Q: What is the target, and where does the nanobody sit on it?

A: It is a DUF3575 domain-containing protein from Chitinophaga. The site spans several strands, neighbouring loops and a short helical stretch. All structures and binding effects here are computed predictions, not laboratory measurements.

Q: The target sequence is: MRNIFFTCLILLATSVHGQDHPATSPLSHLTIKPAIGILPWSLPVKALTSVVLEYPLKGNWVVGSHTMLASAVARNTYNIETNYSLQFSQKFGVGYSMTGPRKFIRLTLLAMGGVRRIAFKETLDYPGLEKITTKTSTTMPDVGLLVDWSLGRKRYTFNARTYLPFYPFEGYPVSTFQNISIEMGMGMRLKR

The starting nanobody is: QVQLQESGGGLVQPGGSLRLSCAASGFIFSIAYSSWVRQAPGEGREWVSTIRHFGGETYYADSVEGRFTIARDNVKNTLYLLMDSLKSDDTAVYYCARIALISPYYSEAYWGQGTQVTVSS

Co-folded model of the target and the binder:
Amino acid sequence: MRNIFFTCLILLATSVHGQDHPATSPLSHLTIKPAIGILPWSLPVKALTSVVLEYPLKGNWVVGSHTMLASAVARNTYNIETNYSLQFSQKFGVGYSMTGPRKFIRLTLLAMGGVRRIAFKETLDYPGLEKITTKTSTTMPDVGLLVDWSLGRKRYTFNARTYLPFYPFEGYPVSTFQNISIEMGMGMRLKR
Amino acid sequence: QVQLQESGGGLVQPGGSLRLSCAASGFIFSIAYSSWVRQAPGEGREWVSTIRHFGGETYYADSVEGRFTIARDNVKNTLYLLMDSLKSDDTAVYYCARIALISPYYSEAYWGQGTQVTVSS
Repeated sequence: MRNIFFTCLILLATSVHGQDHPATSPLSHLTIKPAIGILPWSLPVKALTSVVLEYPLKGNWVVGSHTMLASAVARNTYNIETNYSLQFSQKFGVGYSMTGPRKFIRLTLLAMGGVRRIAFKETLDYPGLEKITTKTSTTMPDVGLLVDWSLGRKRYTFNARTYLPFYPFEGYPVSTFQNISIEMGMGMRLKR
Repeated sequence: QVQLQESGGGLVQPGGSLRLSCAASGFIFSIAYSSWVRQAPGEGREWVSTIRHFGGETYYADSVEGRFTIARDNVKNTLYLLMDSLKSDDTAVYYCARIALISPYYSEAYWGQGTQVTVSS
């Protein structure tokens, strides 16, 4: 099912591509980096899927997007039972790519900004008290640094990345620490 | 060792106001929720109000909605309950409770010793 969505997106991009003449199509420089991962310090711990779209600019500069969907995998911490806990994030950023001596390793740093939607329902279990249900759905700013390691040949890569958020205030529904990600996946540069 | 100590209780006439405070001492690694719970004489414990520390979202029992306000001061590590329009059936021992997150997989609940609130004409 998820592969069908990525295939449809690629097919839509290529159909638009076929009408762009005589200039080189901008989609031919686009790199798509799907990944899976975790939010290991999220409360509760969440599994995630994400896609990075990366487009080169002049020099070693890049622009990119990071789209992420996360869901709880652990449901009980004794006093808190998670009925559901979901996050969605859409971020855009500008960054810089550094390539190793043999062009096999590429490090990309992206300064990211965007939004994160958080929805959860939790049940509180205080000993000696009837259980209390809490529910929230809210949107917060999502700002941070995406660190992406790419390994492999020009068109196809293996990718490992982490998102390091920076939330300068208290009062957000989650802390900076909770939204650190560890992600791994593959990358593919599109062709005309 | 984590300790919670309530204060601010006392005797008040119907329609009056009180502000309860709950001071925490000891190391508290991460607080997820803070709550006020009351126990009237001869009855079980009754949930009053809860605040989520991340985001500050508040929840109230129907019996106190619109009359009570829960608040927190993260700098002073203090929880408050502002009680307005007090009724005789608000008479109870009021407890402060907190759920701390020790890890993503483990939480622990802490209770205070309670403070008496008496609403009497």

With each chain numbered sequentially, without an antibody scheme, what does Y33K+R52I do?

A: The pair ranks far worse. In the parent sequence, meaning the best design so far, CDR1's Tyr33 lies against target Ile80 and Leu124 and hydrogen-bonds to Glu122 and Thr134. CDR2's Arg52 meets target Phe120 and the Pro173 backbone. The variant cannot be placed reliably, and neither mutation can be blamed alone.

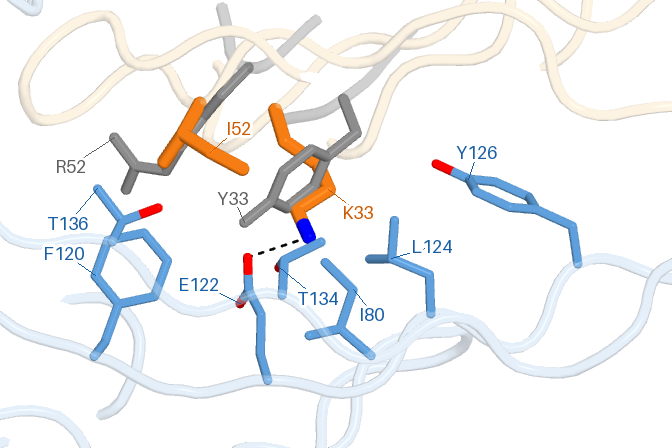
Y33K+R52I near target Phe120, Glu122 and Thr134, with old side chains gray, new ones orange and target residues blue. Only one of the repeated predictions is pictured each time, with dashes for its possible hydrogen bonds; the text counts only contacts that most of the models share.

Q: What about S34D+S107R?

A: It underperforms in silico. CDR3's Ser107 hydrogen-bonds to target Thr77 and Asn79, whereas arginine reaches Asn76 and Ile80 instead, perhaps being too long for the original niche. In CDR1, Asp34 loses serine's faint contact with target Tyr126. Either mutation could contribute.

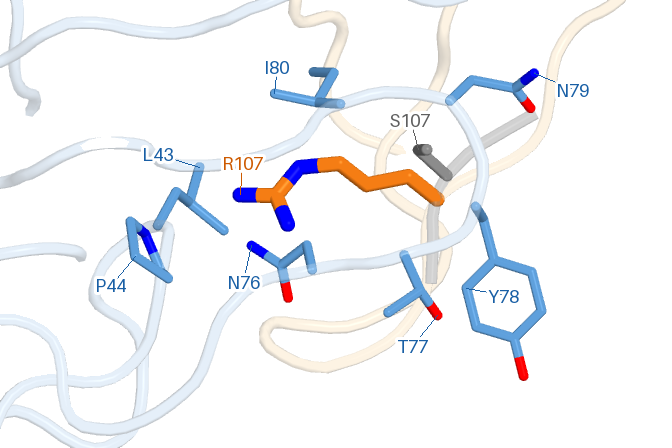
S107R beside target Asn76, Thr77, Asn79 and Ile80.

Q: And R52F alone?

A: This is predicted to impair binding severely, and no dependable arrangement emerges. Phenylalanine could in principle stack against target Phe120, but it lacks arginine's charge and hydrogen-bond donors, which may be what matters.

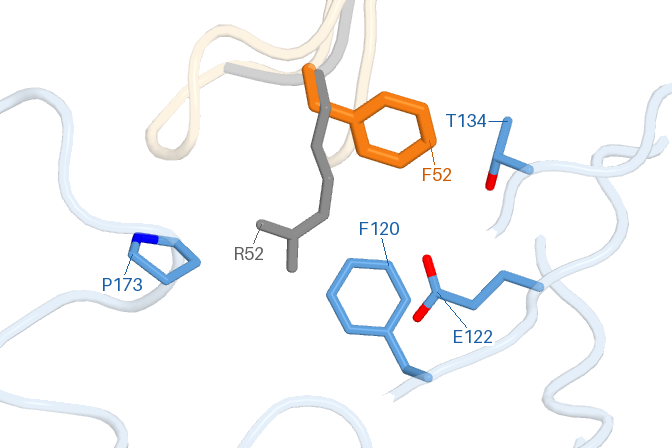
R52F laid onto the parent's pose, near target Phe120, Glu122 and Pro173.

Q: How does Y105H fare in CDR3?

A: It ranks about the same. Tyrosine rests against target Val45 and Ala74, while histidine only grazes Thr77 and Tyr78, so that packing seems dispensable.

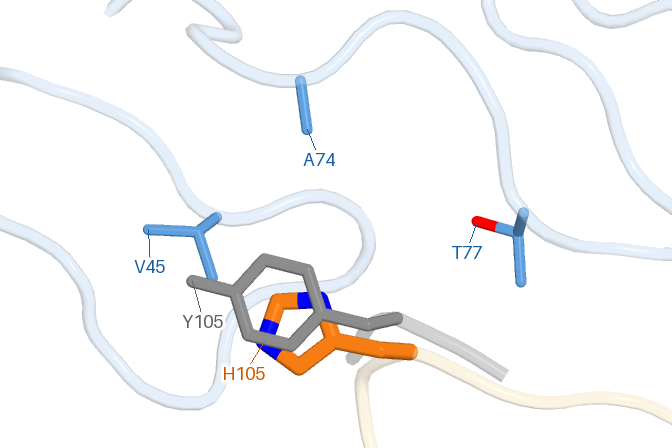
Y105H with target Val45, Ala74 and Thr77.

Q: What happens with F54G in CDR2?

A: Predicted binding is essentially unchanged. The ring's packing against target Pro173, Val174 and Ser175 goes, as do hydrogen bonds from binder Gly55 and Glu57. Framework Trp111 gains contact with target Leu129, which might compensate.

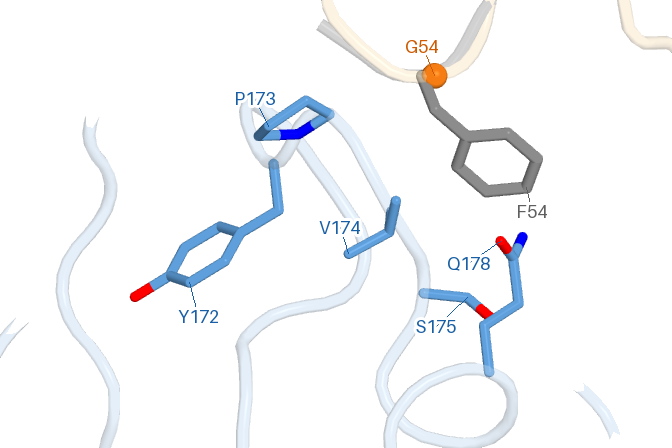
F54G beside target Pro173, Val174 and Ser175.

Q: And I99V?

A: The ranking holds level. Valine is one carbon smaller but still branched and hydrophobic, and it keeps this CDR3 position's contacts with target Asn79, Ile80, Leu124 and Tyr126.

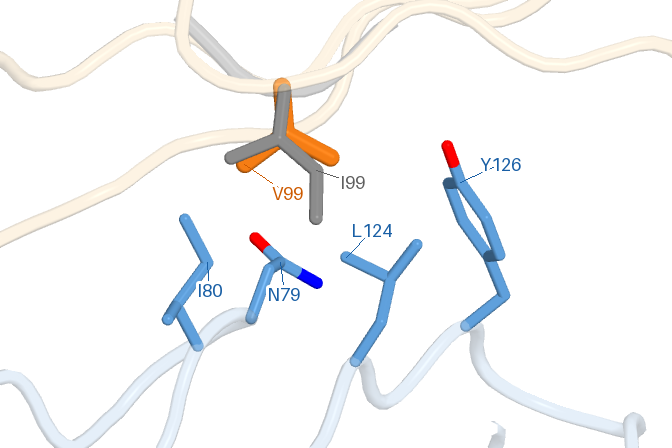
I99V among target Asn79, Ile80, Leu124 and Tyr126.

Q: What does R52L do?

A: It ranks far worse, with no trustworthy placement. Leucine cannot reproduce arginine's hydrogen bond to the target backbone. With both aromatic and aliphatic replacements faring badly, hydrophobic bulk alone appears insufficient here.

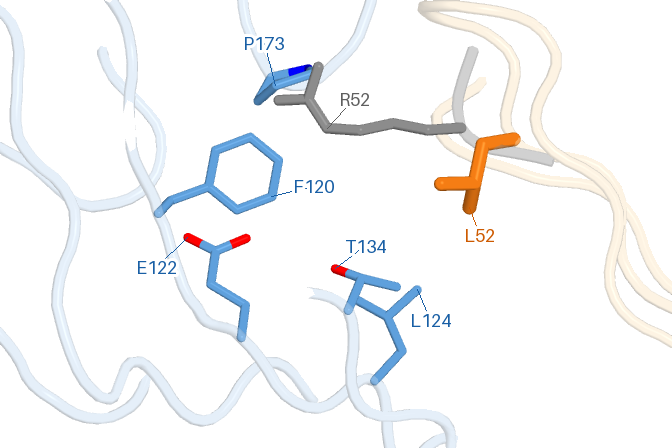
R52L near target Phe120, Glu122 and Pro173.

Q: How about Y33V+S103A?

A: This step underperforms heavily in silico. Valine retains only target Leu124 among tyrosine's partners, losing the hydrogen bonds to Glu122 and Thr134. CDR3's Ser103 had merely brushed target Leu43, so Y33V is the likelier cause, though it is not isolated.

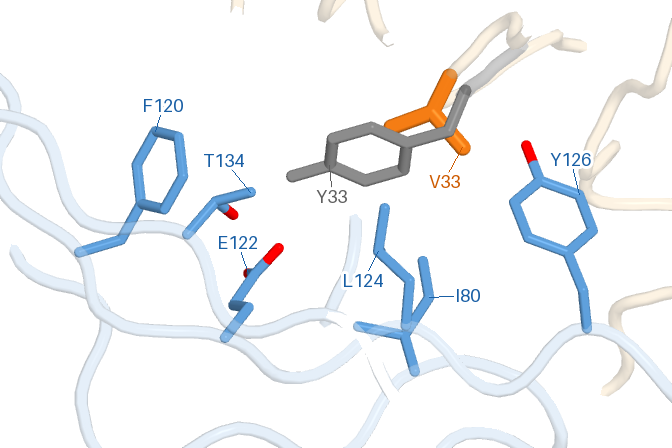
Y33V with target Ile80, Glu122, Leu124 and Thr134.

Q: And Y33N+E108D?

A: Together they are predicted to impair binding greatly, leaving the complex too uncertain to read. CDR3's Glu108 bonds to target Asn79 through its backbone, which aspartate could also offer. Suspicion therefore falls on Asn33, which is polar but lacks tyrosine's reach and ring.

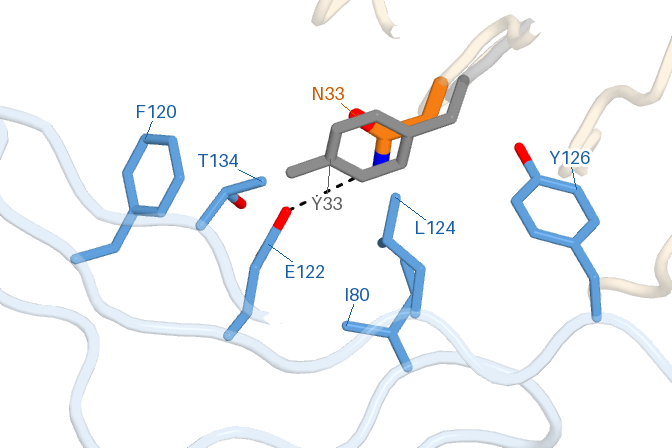
Y33N near target Ile80, Glu122, Leu124 and Thr134.

Q: What comes of E57F in CDR2?

A: It ranks better and becomes the parent sequence. Glutamate hydrogen-bonded to target Thr136, while phenylalanine covers Phe120, Thr136, Thr138 and Pro173. Those rings and threonine methyl groups plausibly suit an aromatic partner better than a charged one. Nearby, binder Arg52 gains a salt bridge to target Glu122, binder Tyr59 bonds to target Thr136, and binder Phe54 shifts to target Leu43.

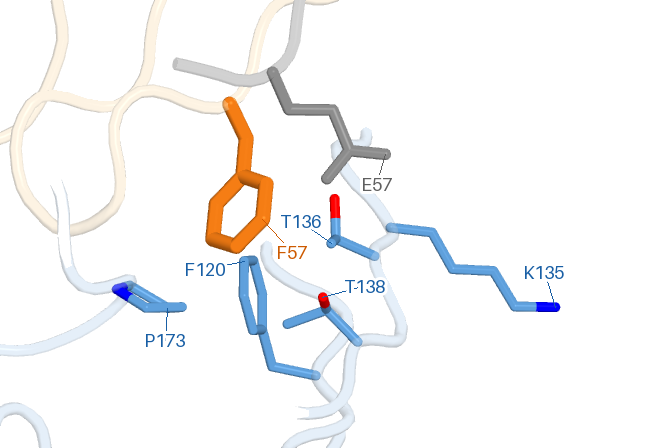
E57F with target Phe120, Thr136, Thr138 and Pro173.

Q: On that parent, what does G55Y+S107T do?

A: The pair outperforms it in silico, and both mutations carry forward. CDR2's Gly55 offered only a backbone hydrogen bond to target Pro173. Tyrosine reaches target Ile118 and Met140 and hydrogen-bonds to Gln87 and Asn179, while binder Thr107 keeps much of serine's network around target Asn79. The added contacts suggest Tyr55 matters more, but this step cannot separate the two.

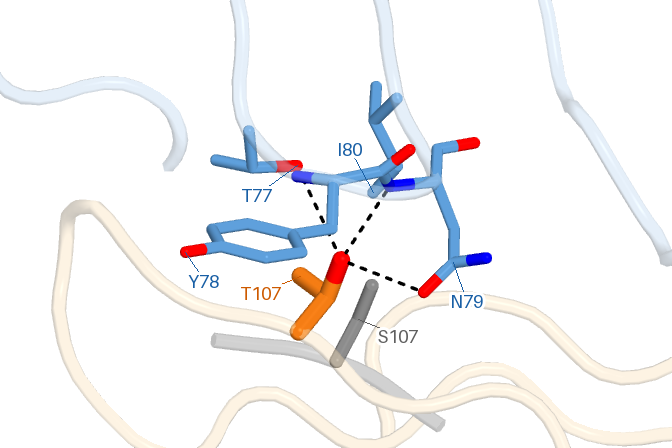
S107T beside target Thr77, Tyr78 and Asn79.

Q: What about F54S?

A: There is no clear change in rank, so Phe54 stays. Serine trades packing against target Leu43 and Gln178 for a hydrogen bond to Gln178. As with glycine earlier, the ring appears optional.

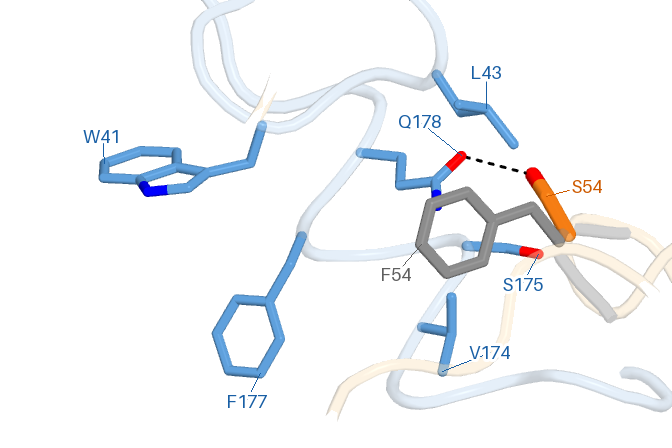
F54S near target Leu43, Val174 and Gln178.

Q: And Y105R?

A: It ties with the parent sequence in silico. Tyrosine's contact with target Ala74 gives way to glancing ones with Asn76, Thr77 and Tyr78, and the new charge forms no salt bridge.

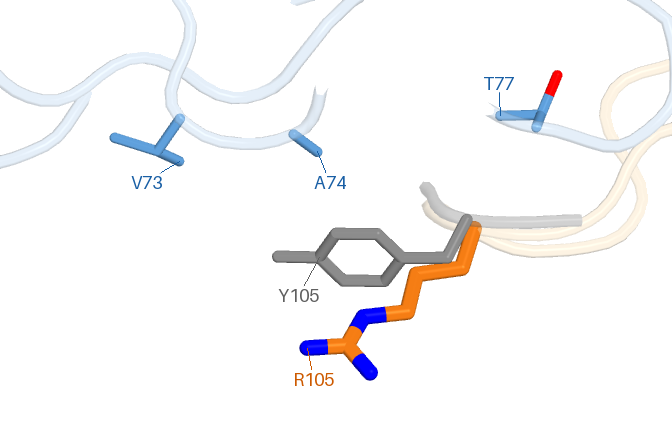
Y105R with target Val73, Ala74 and Thr77.

Q: How does Y55V fare?

A: Valine is predicted to impair binding. It only skims target Ile118, losing Met140 and the hydrogen bonds to Gln87 and Asn179. Because binder Thr107 remains, this isolates a contribution from Tyr55, probably through its length and hydroxyl.

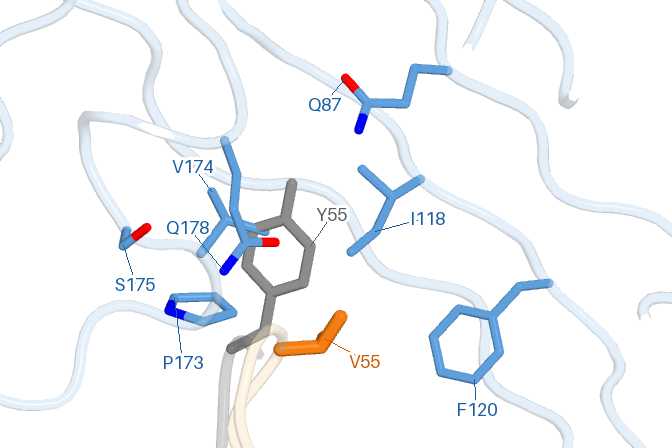
Y55V near target Gln87, Ile118 and Gln178.

Q: What does Y105T do?

A: Its rank is about level, and it is not kept. Threonine gives up target Ala74 and sits loosely by Arg75, Asn76 and Thr77. Such different side chains being tolerated suggests this position contributes little.

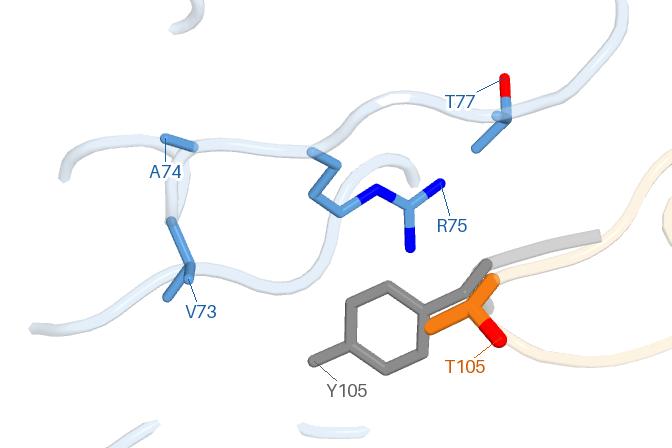
Y105T beside target Ala74, Arg75 and Thr77.

Q: And T58R in CDR2?

A: This mutation is predicted to improve binding and joins the parent sequence. Threonine had no lasting target contact, but the long, positive arginine forms a salt bridge with target Glu170. Binder Tyr55 and framework Arg72 also engage that glutamate, and Tyr55 gains target Phe169, so the charge pair may help secure the whole loop.

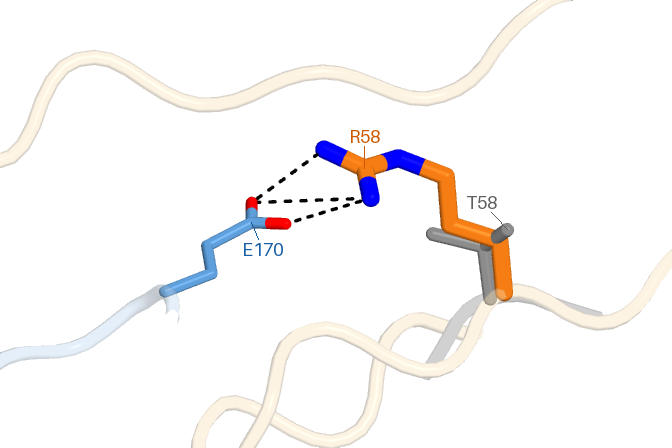
T58R with target Glu170.

Q: What happens with Y55G+T107S?

A: Restoring these starting residues ranks worse. Glycine loses tyrosine's contacts with target Ile118, Met140, Phe169 and Asn179, and binder Arg58 loses its salt bridge. Ser107 still hydrogen-bonds to target Thr77 and Asn79. Together with Y55V, this points toward position 55, without excluding an effect at 107.

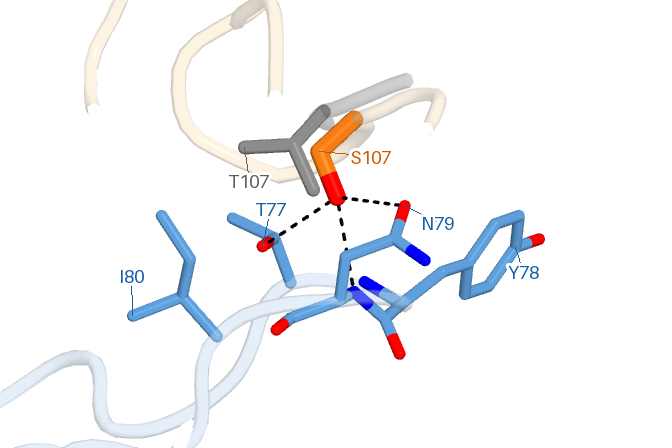
T107S beside target Thr77, Tyr78 and Asn79.

Q: Which design is best overall?

A: The one carrying G55Y+F57's parent mutation E57F, along with T58R+S107T, ranks far better than the start and has a confidently predicted interface. Its sequence is: QVQLQESGGGLVQPGGSLRLSCAASGFIFSIAYSSWVRQAPGEGREWVSTIRHFYGFRYYADSVEGRFTIARDNVKNTLYLLMDSLKSDDTAVYYCARIALISPYYTEAYWGQGTQVTVSS

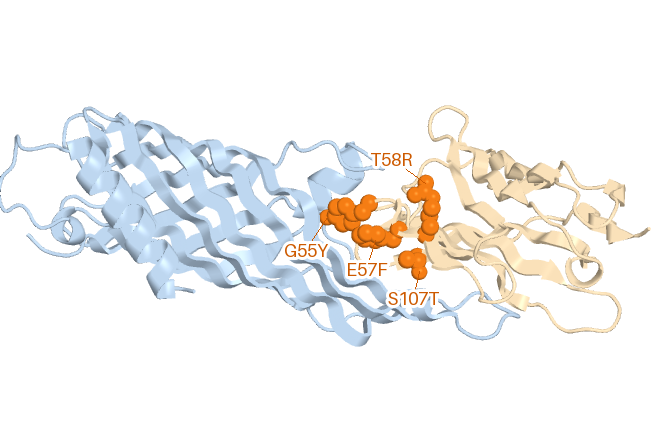
The final complex, with the target pale blue, the binder pale orange and the side chains from G55Y+E57F+T58R+S107T as orange spheres.

Q: What does this target want from a binder?

A: The predictions favor keeping binder Tyr33 and Arg52, which combine packing with polar bonds around target Glu122. In CDR2, they favor a large, hydrogen-bonding aromatic at 55, a hydrophobic ring at 57 against target Phe120, and a long positive side chain at 58 facing target Glu170. In CDR3, a branched hydrophobic residue fits at 99 and a small hydroxyl-bearing one at 107, while binder positions 54 and 105 tolerate variety. The predictions argue against hydrophobic replacements at 52 and shrinking 55. Replacing Tyr33 or putting arginine at 107 also looks unfavorable, though that evidence comes only from paired mutations.